Target, aspartate-semialdehyde dehydrogenase from Mycolicibacterium psychrotolerans: MYVDEDSSPVRVALIGCTGLLGDVIASSLRAEPGLMVVASVPLLASDSDIAALDADIVVWNAADEQRIAEWLNGYVPTSRVLAITTDGQGAALWELIPHRIELGALSPQSLVETIRGARVGPS

Starting design, an 85-residue minibinder: SNNLEDIIMIEKLIKQAQELFKGYKKTVAESGLVSRKFLDLAWEINGIRYSKKLSNEEKVKRLKEKVDELKDALAELIEEAKRRQ

In silico complex, binder last:
């Protein structure tokens, strides 16, 4: 039997995963080696408390993904978010990934044009 | 059947699935055994409940079938747990 000594489990936090759907989600994750459910909190938990859970991925039962987008922008967490949408009929993965674009040598004009064109947001 | 009777039956069938899930969680806690079949069926039941494509009458028919399968899957898990104890 092989044991992977280099891997720690993926830390999963559950947000609002209640009822039958929530039970299925939690039980499915707990049945998997290499995953650890480190927290299960209600939708009413504060955004700062969610950021403090120190999870690799947050599974978020969301009727509206706007809160997720605001949470990602406000706290800039290292976590990814798996949004469970439409009562389990859909899902979306949210990530904040550094995006470096090489611009080469600058000029005063290209500096200004670059700054004017800068936008921040998930893709 | 009428739409109200179907809605009431859907709620009854979901409550039955929730009770079966309580039994599943107890069995997992006591034995350490899991059942992918049980979990897959429970996922299907959630999908039927929230389907936008099925009439309530169709939901009742499918939920009855899946809850029966869910009950059988739990019974299989319980028997396996007994054999290992």
């Amino acid at each position: 039997m092989y044991v992977d000594e280099d891997s720690s489990p993926v830390r999963v936090a559950l947000i609002g995963c209640t009822g039958l759907l929530g039970d299925v989600i939690a039980s499915s994750l707990r049945a998997e080696p290499g995953l650890m459910v480190v927290a299960s909190v209600p939708l009413l938990a504060s955004d700062s408390d969610i950021a403090a859970l120190d999870a690799d991925i947050v599974v978020w039962n969301a009727a509206d993904e706007q809160r997720i987008a605001e949470w990602l922008n406000g706290y800039v967490p290292t976590s990814r978010v798996l949004a469970i949408t439409t009562d389990g009929q859909g899902a979306a993965l949210w990530e904040l990934i550094p995006h470096r674009i090489e611009l080469g040598a600058l000029s005063p004009q290209s500096l200004v044009e670059t700054i004017r064109g800068a936008r921040v947001g998930p893709s | 059947s009428n739409n109200l009777e179907d809605i009431i039956m859907i709620e009854k069938l979901i409550k039955q699935a929730q009770e079966l899930f309580k039994g599943y969680k107890k069995t997992v806690a006591e034995s350490g055994l899991v059942s992918r079949k049980f979990l897959d069926l429970a996922w299907e039941i959630n999908g039927i409940r929230y389907s936008k494509k099925l009439s309530n009458e169709e939901k009742v028919k499918r939920l009855k079938e899946k809850v029966d399968e869910l009950k059988d899957a739990l019974a299989e898990l319980i028997e396996e747990a007994k054999r290992r104890q």

The site on the target comprised a helical stretch (L20, L21, D23, V24, I25, S27, S28 and A31), the adjoining loop residue E32, and a separate loop running from T86 to Q89. All structures and outcomes described here were computed, and none was measured.

In the starting design, F21 on the binder's first helix lay against target D23, V24 and S27, while binder K25 formed a salt bridge with D23. Binder V34, in a loop, met target A31. On the binder's second helix, R36 bonded to target A31 and E32, L39 touched target S27, and W43 covered target L21, V24 and I25. Further along, binder N46 and Y50 reached the target loop around D87.

The first variant, K25R/V34L, was predicted to be severely damaging. The binder's arginine kept the salt bridge to target D23, and its leucine met target A31 as valine had. The contacts therefore did not explain the loss, and neither mutation could be blamed alone. The starting sequence remained the working design.

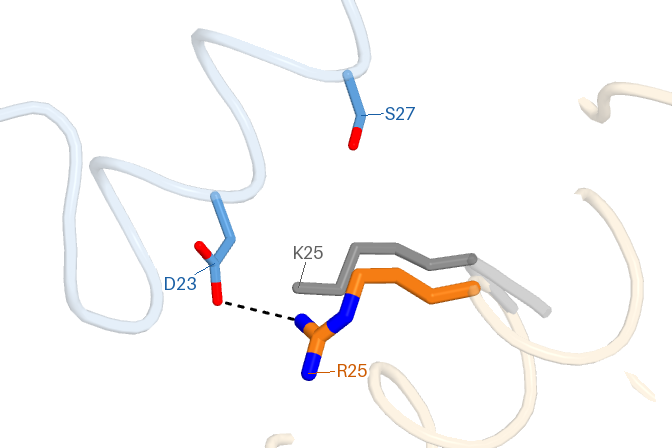
K25R is shown near target D23 and S27, with the old side chain gray, the new one orange and target residues blue. Here and below, any dashes link polar atoms that lie close in one sampled model; the discussion ignores those that don't recur across predictions.

R36K was predicted to be tolerated, with no clear change, and was not kept. Arginine had made a hydrogen bond to the backbone of target A31 and a salt bridge with E32, whereas lysine found no lasting partner. This suggested that the arginine's polar bonds added little net benefit.

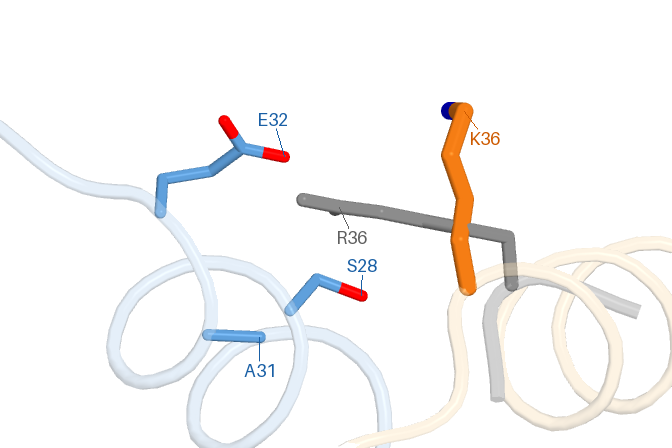
R36K is shown with target S28, A31 and E32.

The pair Y24F/Y50Q was predicted to be damaging. Binder position 24 only grazed target S27 with either ring. At binder position 50, tyrosine had rested against target D87 and Q89, and glutamine reached only D87. Losing the broad aromatic surface was a plausible cause, though the mutations were not separated.

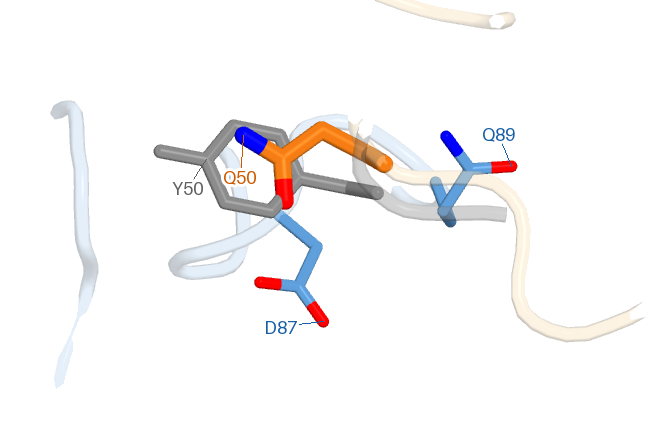
Y50Q is shown beside target D87 and Q89.

For Y24H/N46P, the predicted effect was severely damaging. Binder N46 had touched target L21 and hydrogen-bonded to the backbone of D87, but the variant could not be placed reliably on the target. Proline lacks that side-chain amide and tends to break helices, so it may have disturbed the binder's second helix. The histidine could also have contributed.

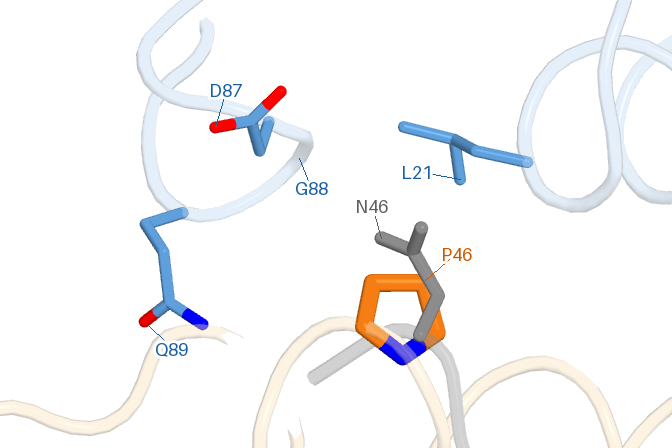
N46P is shown with target L21, D87, G88 and Q89.

Combining mutations as R36I/Y50Q was predicted to be damaging. Isoleucine gave up the bonds to target A31 and E32, and glutamine again fell short of target Q89. Since R36K had shed the same bonds without evident cost, suspicion fell more on Y50Q, although isoleucine might have carried its own penalty.

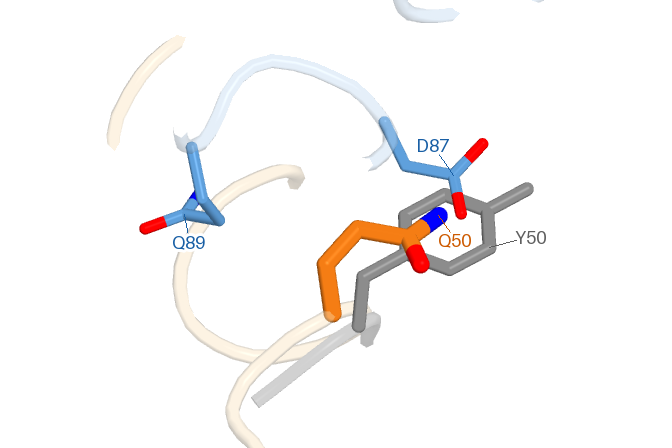
Y50Q appears alongside target D87 and Q89.

The single mutation N46D was predicted to be damaging. Aspartate still touched target L21 but lost the hydrogen bond to the D87 backbone. It is about the size of asparagine, yet its charged side chain cannot donate a hydrogen bond. The missing donor, a negative charge near acidic D87, or both probably accounted for the result.

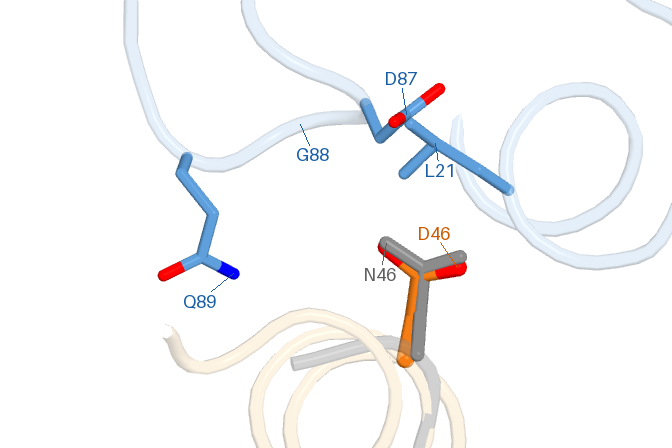
N46D is shown among target L21, D87, G88 and Q89.

Q18Y/Y50K came out as severely damaging in the prediction. Binder Q18 had only brushed target L20, while tyrosine leaned on it and hydrogen-bonded to target D23. The binder's new lysine formed a salt bridge with target D87 but lost Q89. The added polar bonds apparently did not offset the removal of one ring or the cost of fitting in the other.

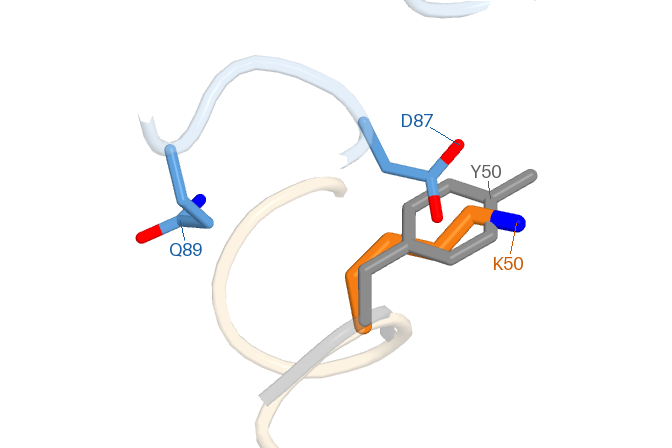
Y50K is shown next to target D87 and Q89.

R36Y was predicted to be advantageous and entered the working design. Tyrosine replaced the arginine's interactions with a hydrogen bond to target E32. Elsewhere, binder W43 gained contact with target G88 and a hydrogen bond to its backbone, and binder I45 met target L20. The benefit may thus have come from better seating of the whole second helix.

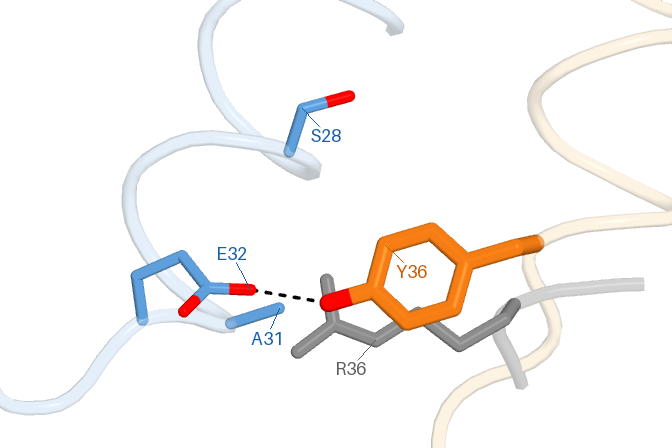
R36Y is shown with target S28, A31 and E32.

On that background, F21K/Y24V was predicted to be severely damaging. Binder F21 had spanned target L20, D23, V24 and S27, while binder Y24 had been marginal to the interface. No dependable binding mode emerged for the variant. Putting a charge in place of a central hydrophobic ring was the likelier cause, though valine may also have weakened the binder's helix.

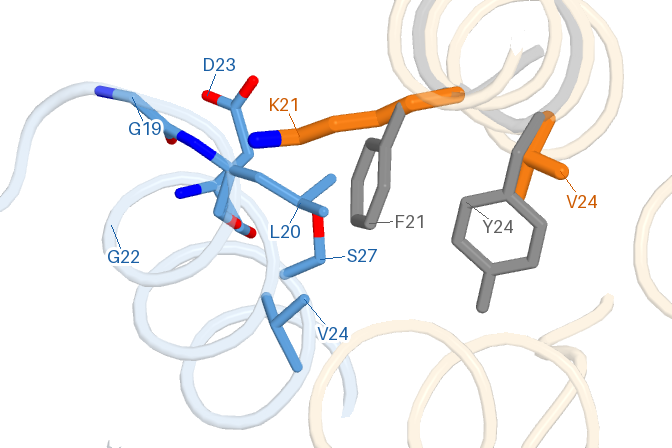
F21K/Y24V is laid onto the earlier design's pose, with target G19, L20, G22, D23, V24 and S27.

The prediction for L4E/Y36R was damaging. Binder position 4 made no persistent target contact before or after. The restored arginine regained its salt bridge with target E32, but binder W43 lost its hold on target G88, and binder N46 lost a hydrogen bond to the target T86 backbone. This supported a role for Y36 in seating the helix, although an effect of L4E on the fold was not excluded.

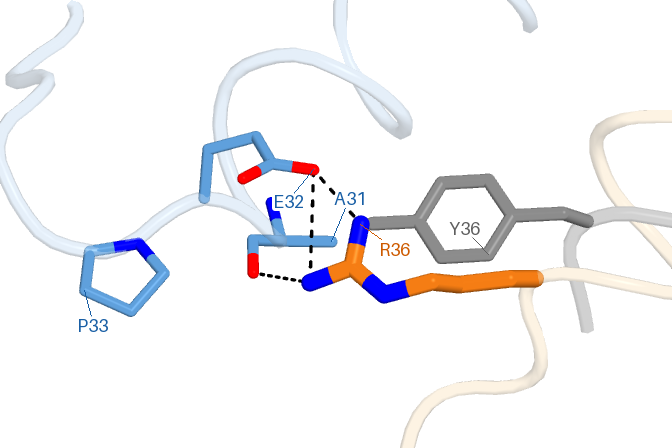
Y36R is shown near target A31, E32 and P33.

I14F/Q18E was predicted to be advantageous, and both mutations joined Y36 in the working design. Binder I14 had not engaged the target consistently, whereas the larger phenylalanine reached target L20. Binder position 18 stayed at the fringe of L20. The new hydrophobic contact was the most evident explanation, but the share of each mutation was unknown.

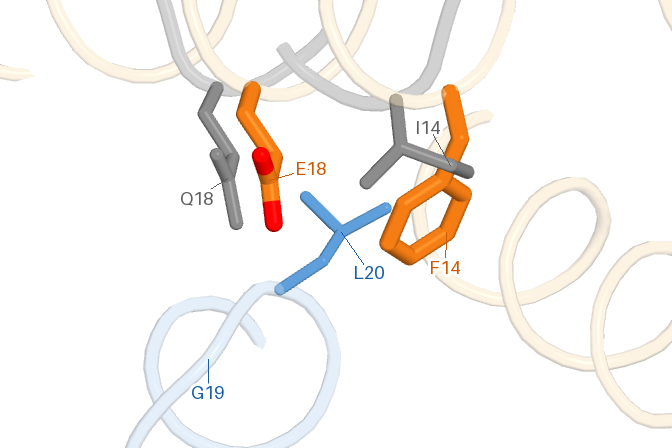
I14F/Q18E is shown with target G19 and L20.

Next, E18M/Y50S was predicted to be damaging. Methionine engaged target L20 no more than glutamate had. Binder Y50 had by now settled against target T86 and D87, and the small serine retained only D87. Binder L39 also lost target V24, and binder W43 lost its contact and hydrogen bond with target G88, suggesting that the second helix had loosened.

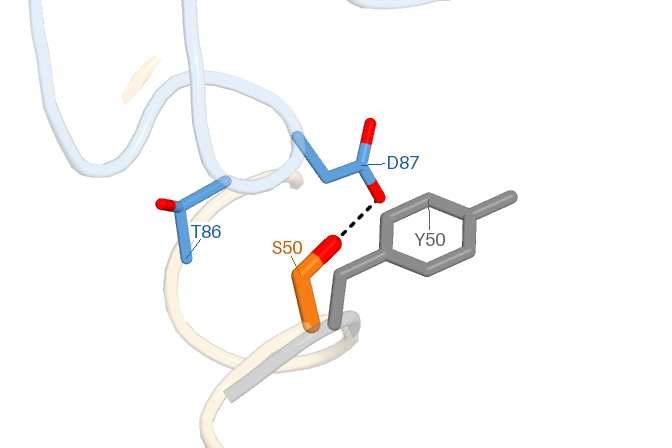
Y50S is shown beside target T86 and D87.

With G47R/Y50Q, the predicted outcome was severely damaging. Binder G47 had scarcely reached the target loop, while arginine pressed against its D87, G88 and Q89. Glutamine kept the contacts with target T86 and D87, but the hydrogen bond from binder W43 to G88 disappeared. The bulky arginine may have crowded the loop, adding to any cost of losing Y50.

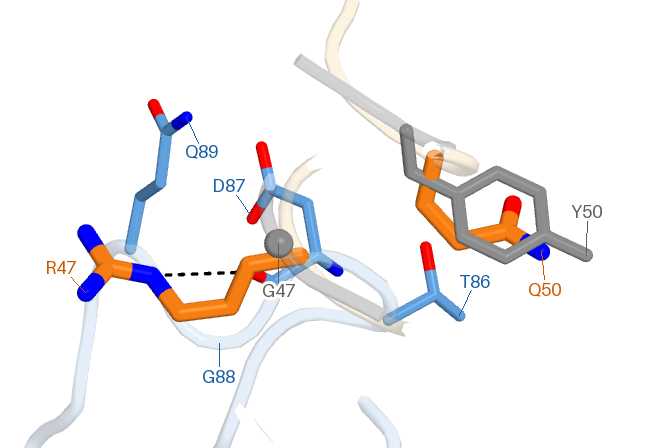
G47R/Y50Q is shown with target T86, D87, G88 and Q89.

A17W/F21I was also predicted to be severely damaging. Binder A17 had sat at the edge of target L20, near the patch covered by binder F21, and the variant had no trustworthy placement. Isoleucine may have covered that patch poorly, or tryptophan may have been too large for the space left by alanine.

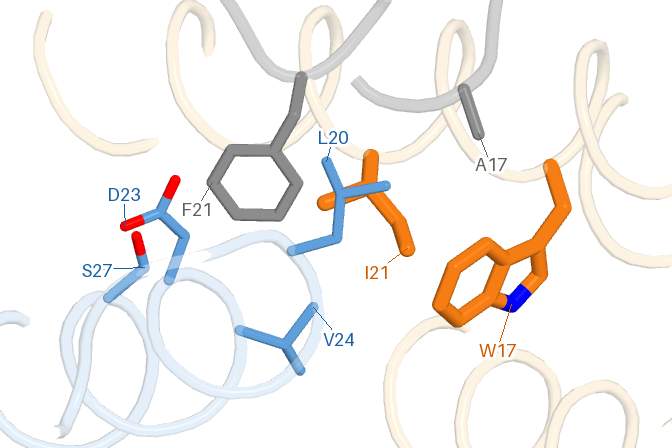
A17W/F21I is shown with target L20, D23, V24 and S27.

The variant F14I/L39Y was predicted to be damaging. Binder L39 had contacted target V24 and S27. Tyrosine kept both, added target S28 and hydrogen-bonded to the side chain and backbone of S27. Meanwhile, isoleucine at binder position 14 let go of target L20. Either that loss outweighed the new bonds, or the tyrosine fitted less well than its contacts implied.

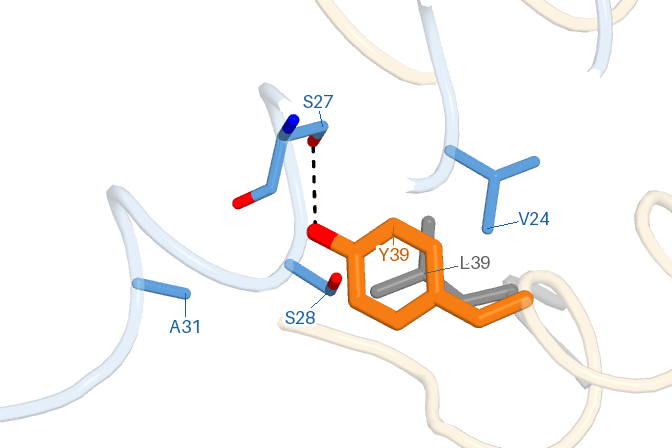
L39Y is shown against target V24, S27, S28 and A31.

A damaging effect was likewise predicted for F14I/I45L. Binder position 14 again lost target L20, and leucine at binder position 45 only skimmed that residue, where isoleucine had made firm contact. Both mutations withdrew from the same hydrophobic side chain, which pointed to the value of covering L20 without showing which mattered more.

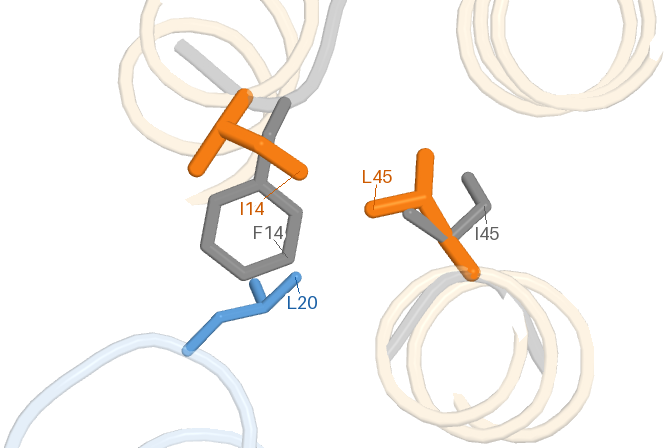
F14I/I45L is shown around target L20.

E18L/F21Q was predicted to be severely damaging. Leucine made fuller contact with target L20, but glutamine kept only target L20 and D23, giving up V24 and S27. Binder N46 and Y50 also lost their links to target T86. As with the other replacements of binder F21, the result was consistent with a need for its ring, though it was never changed alone.

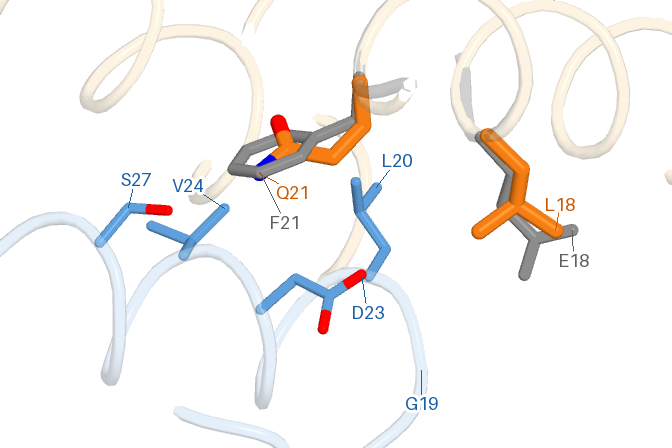
E18L/F21Q is shown with target G19, L20, D23, V24 and S27.

N3S was predicted to be tolerated, leaving the design essentially level, and was not adopted. Neither residue at this position near the binder's N-terminus made a lasting target contact, which fitted the neutral result.

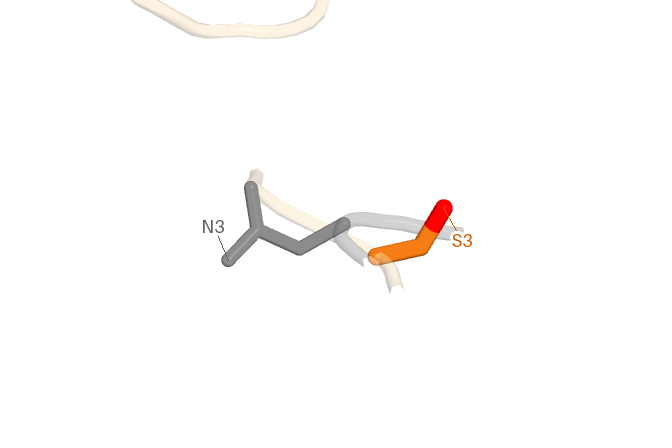
N3S is shown with no target residue close enough to be drawn.

The best design overall carried I14F/Q18E/R36Y. It was predicted to be far better than the start, and its interface was modelled with confidence.

Final design: SNNLEDIIMIEKLFKQAEELFKGYKKTVAESGLVSYKFLDLAWEINGIRYSKKLSNEEKVKRLKEKVDELKDALAELIEEAKRRQ

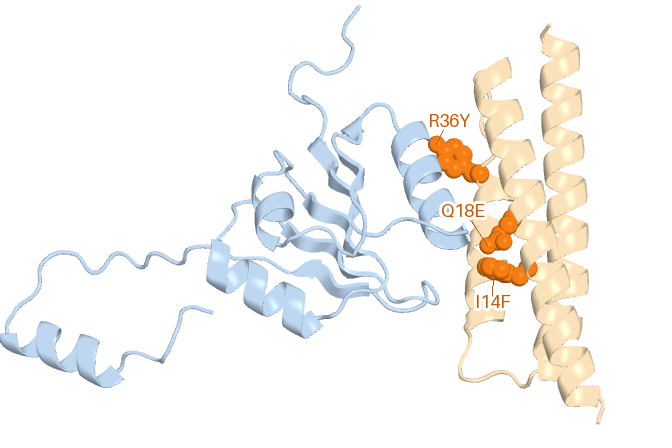
The final complex is shown with the target pale blue, the binder pale orange and the side chains of I14F/Q18E/R36Y as orange spheres.

Taken together, the predictions favored a largely aromatic and hydrophobic binder face against the target helix. Binder F21 covered target L20, D23, V24 and S27, and binder F14 and I45 both closed on L20. Binder L39 met target V24 and S27. Binder W43, which was never mutated, spanned target L21, V24 and I25 and bonded to the G88 backbone. Tyrosine was the preferred residue among those tried at binder position 36. In the final model it rested on target A31, as did binder V34, so its earlier bond to E32 may not have been essential.

At the target's T86 to Q89 loop, the predictions favored a neutral hydrogen-bond donor at binder position 46, where asparagine bonded to the backbones of T86 and D87. Paired mutations also suggested keeping an aromatic residue at binder position 50 and a small one at 47. Binder K25 retained its salt bridge to target D23. The changes to avoid were replacing binder F14, F21 or Y50 with non-aromatic residues, putting aspartate or proline at position 46, and the seemingly conservative K25R/V34L. Extra hydrogen bonds or salt bridges did not rescue variants that gave up one of those aromatic contacts.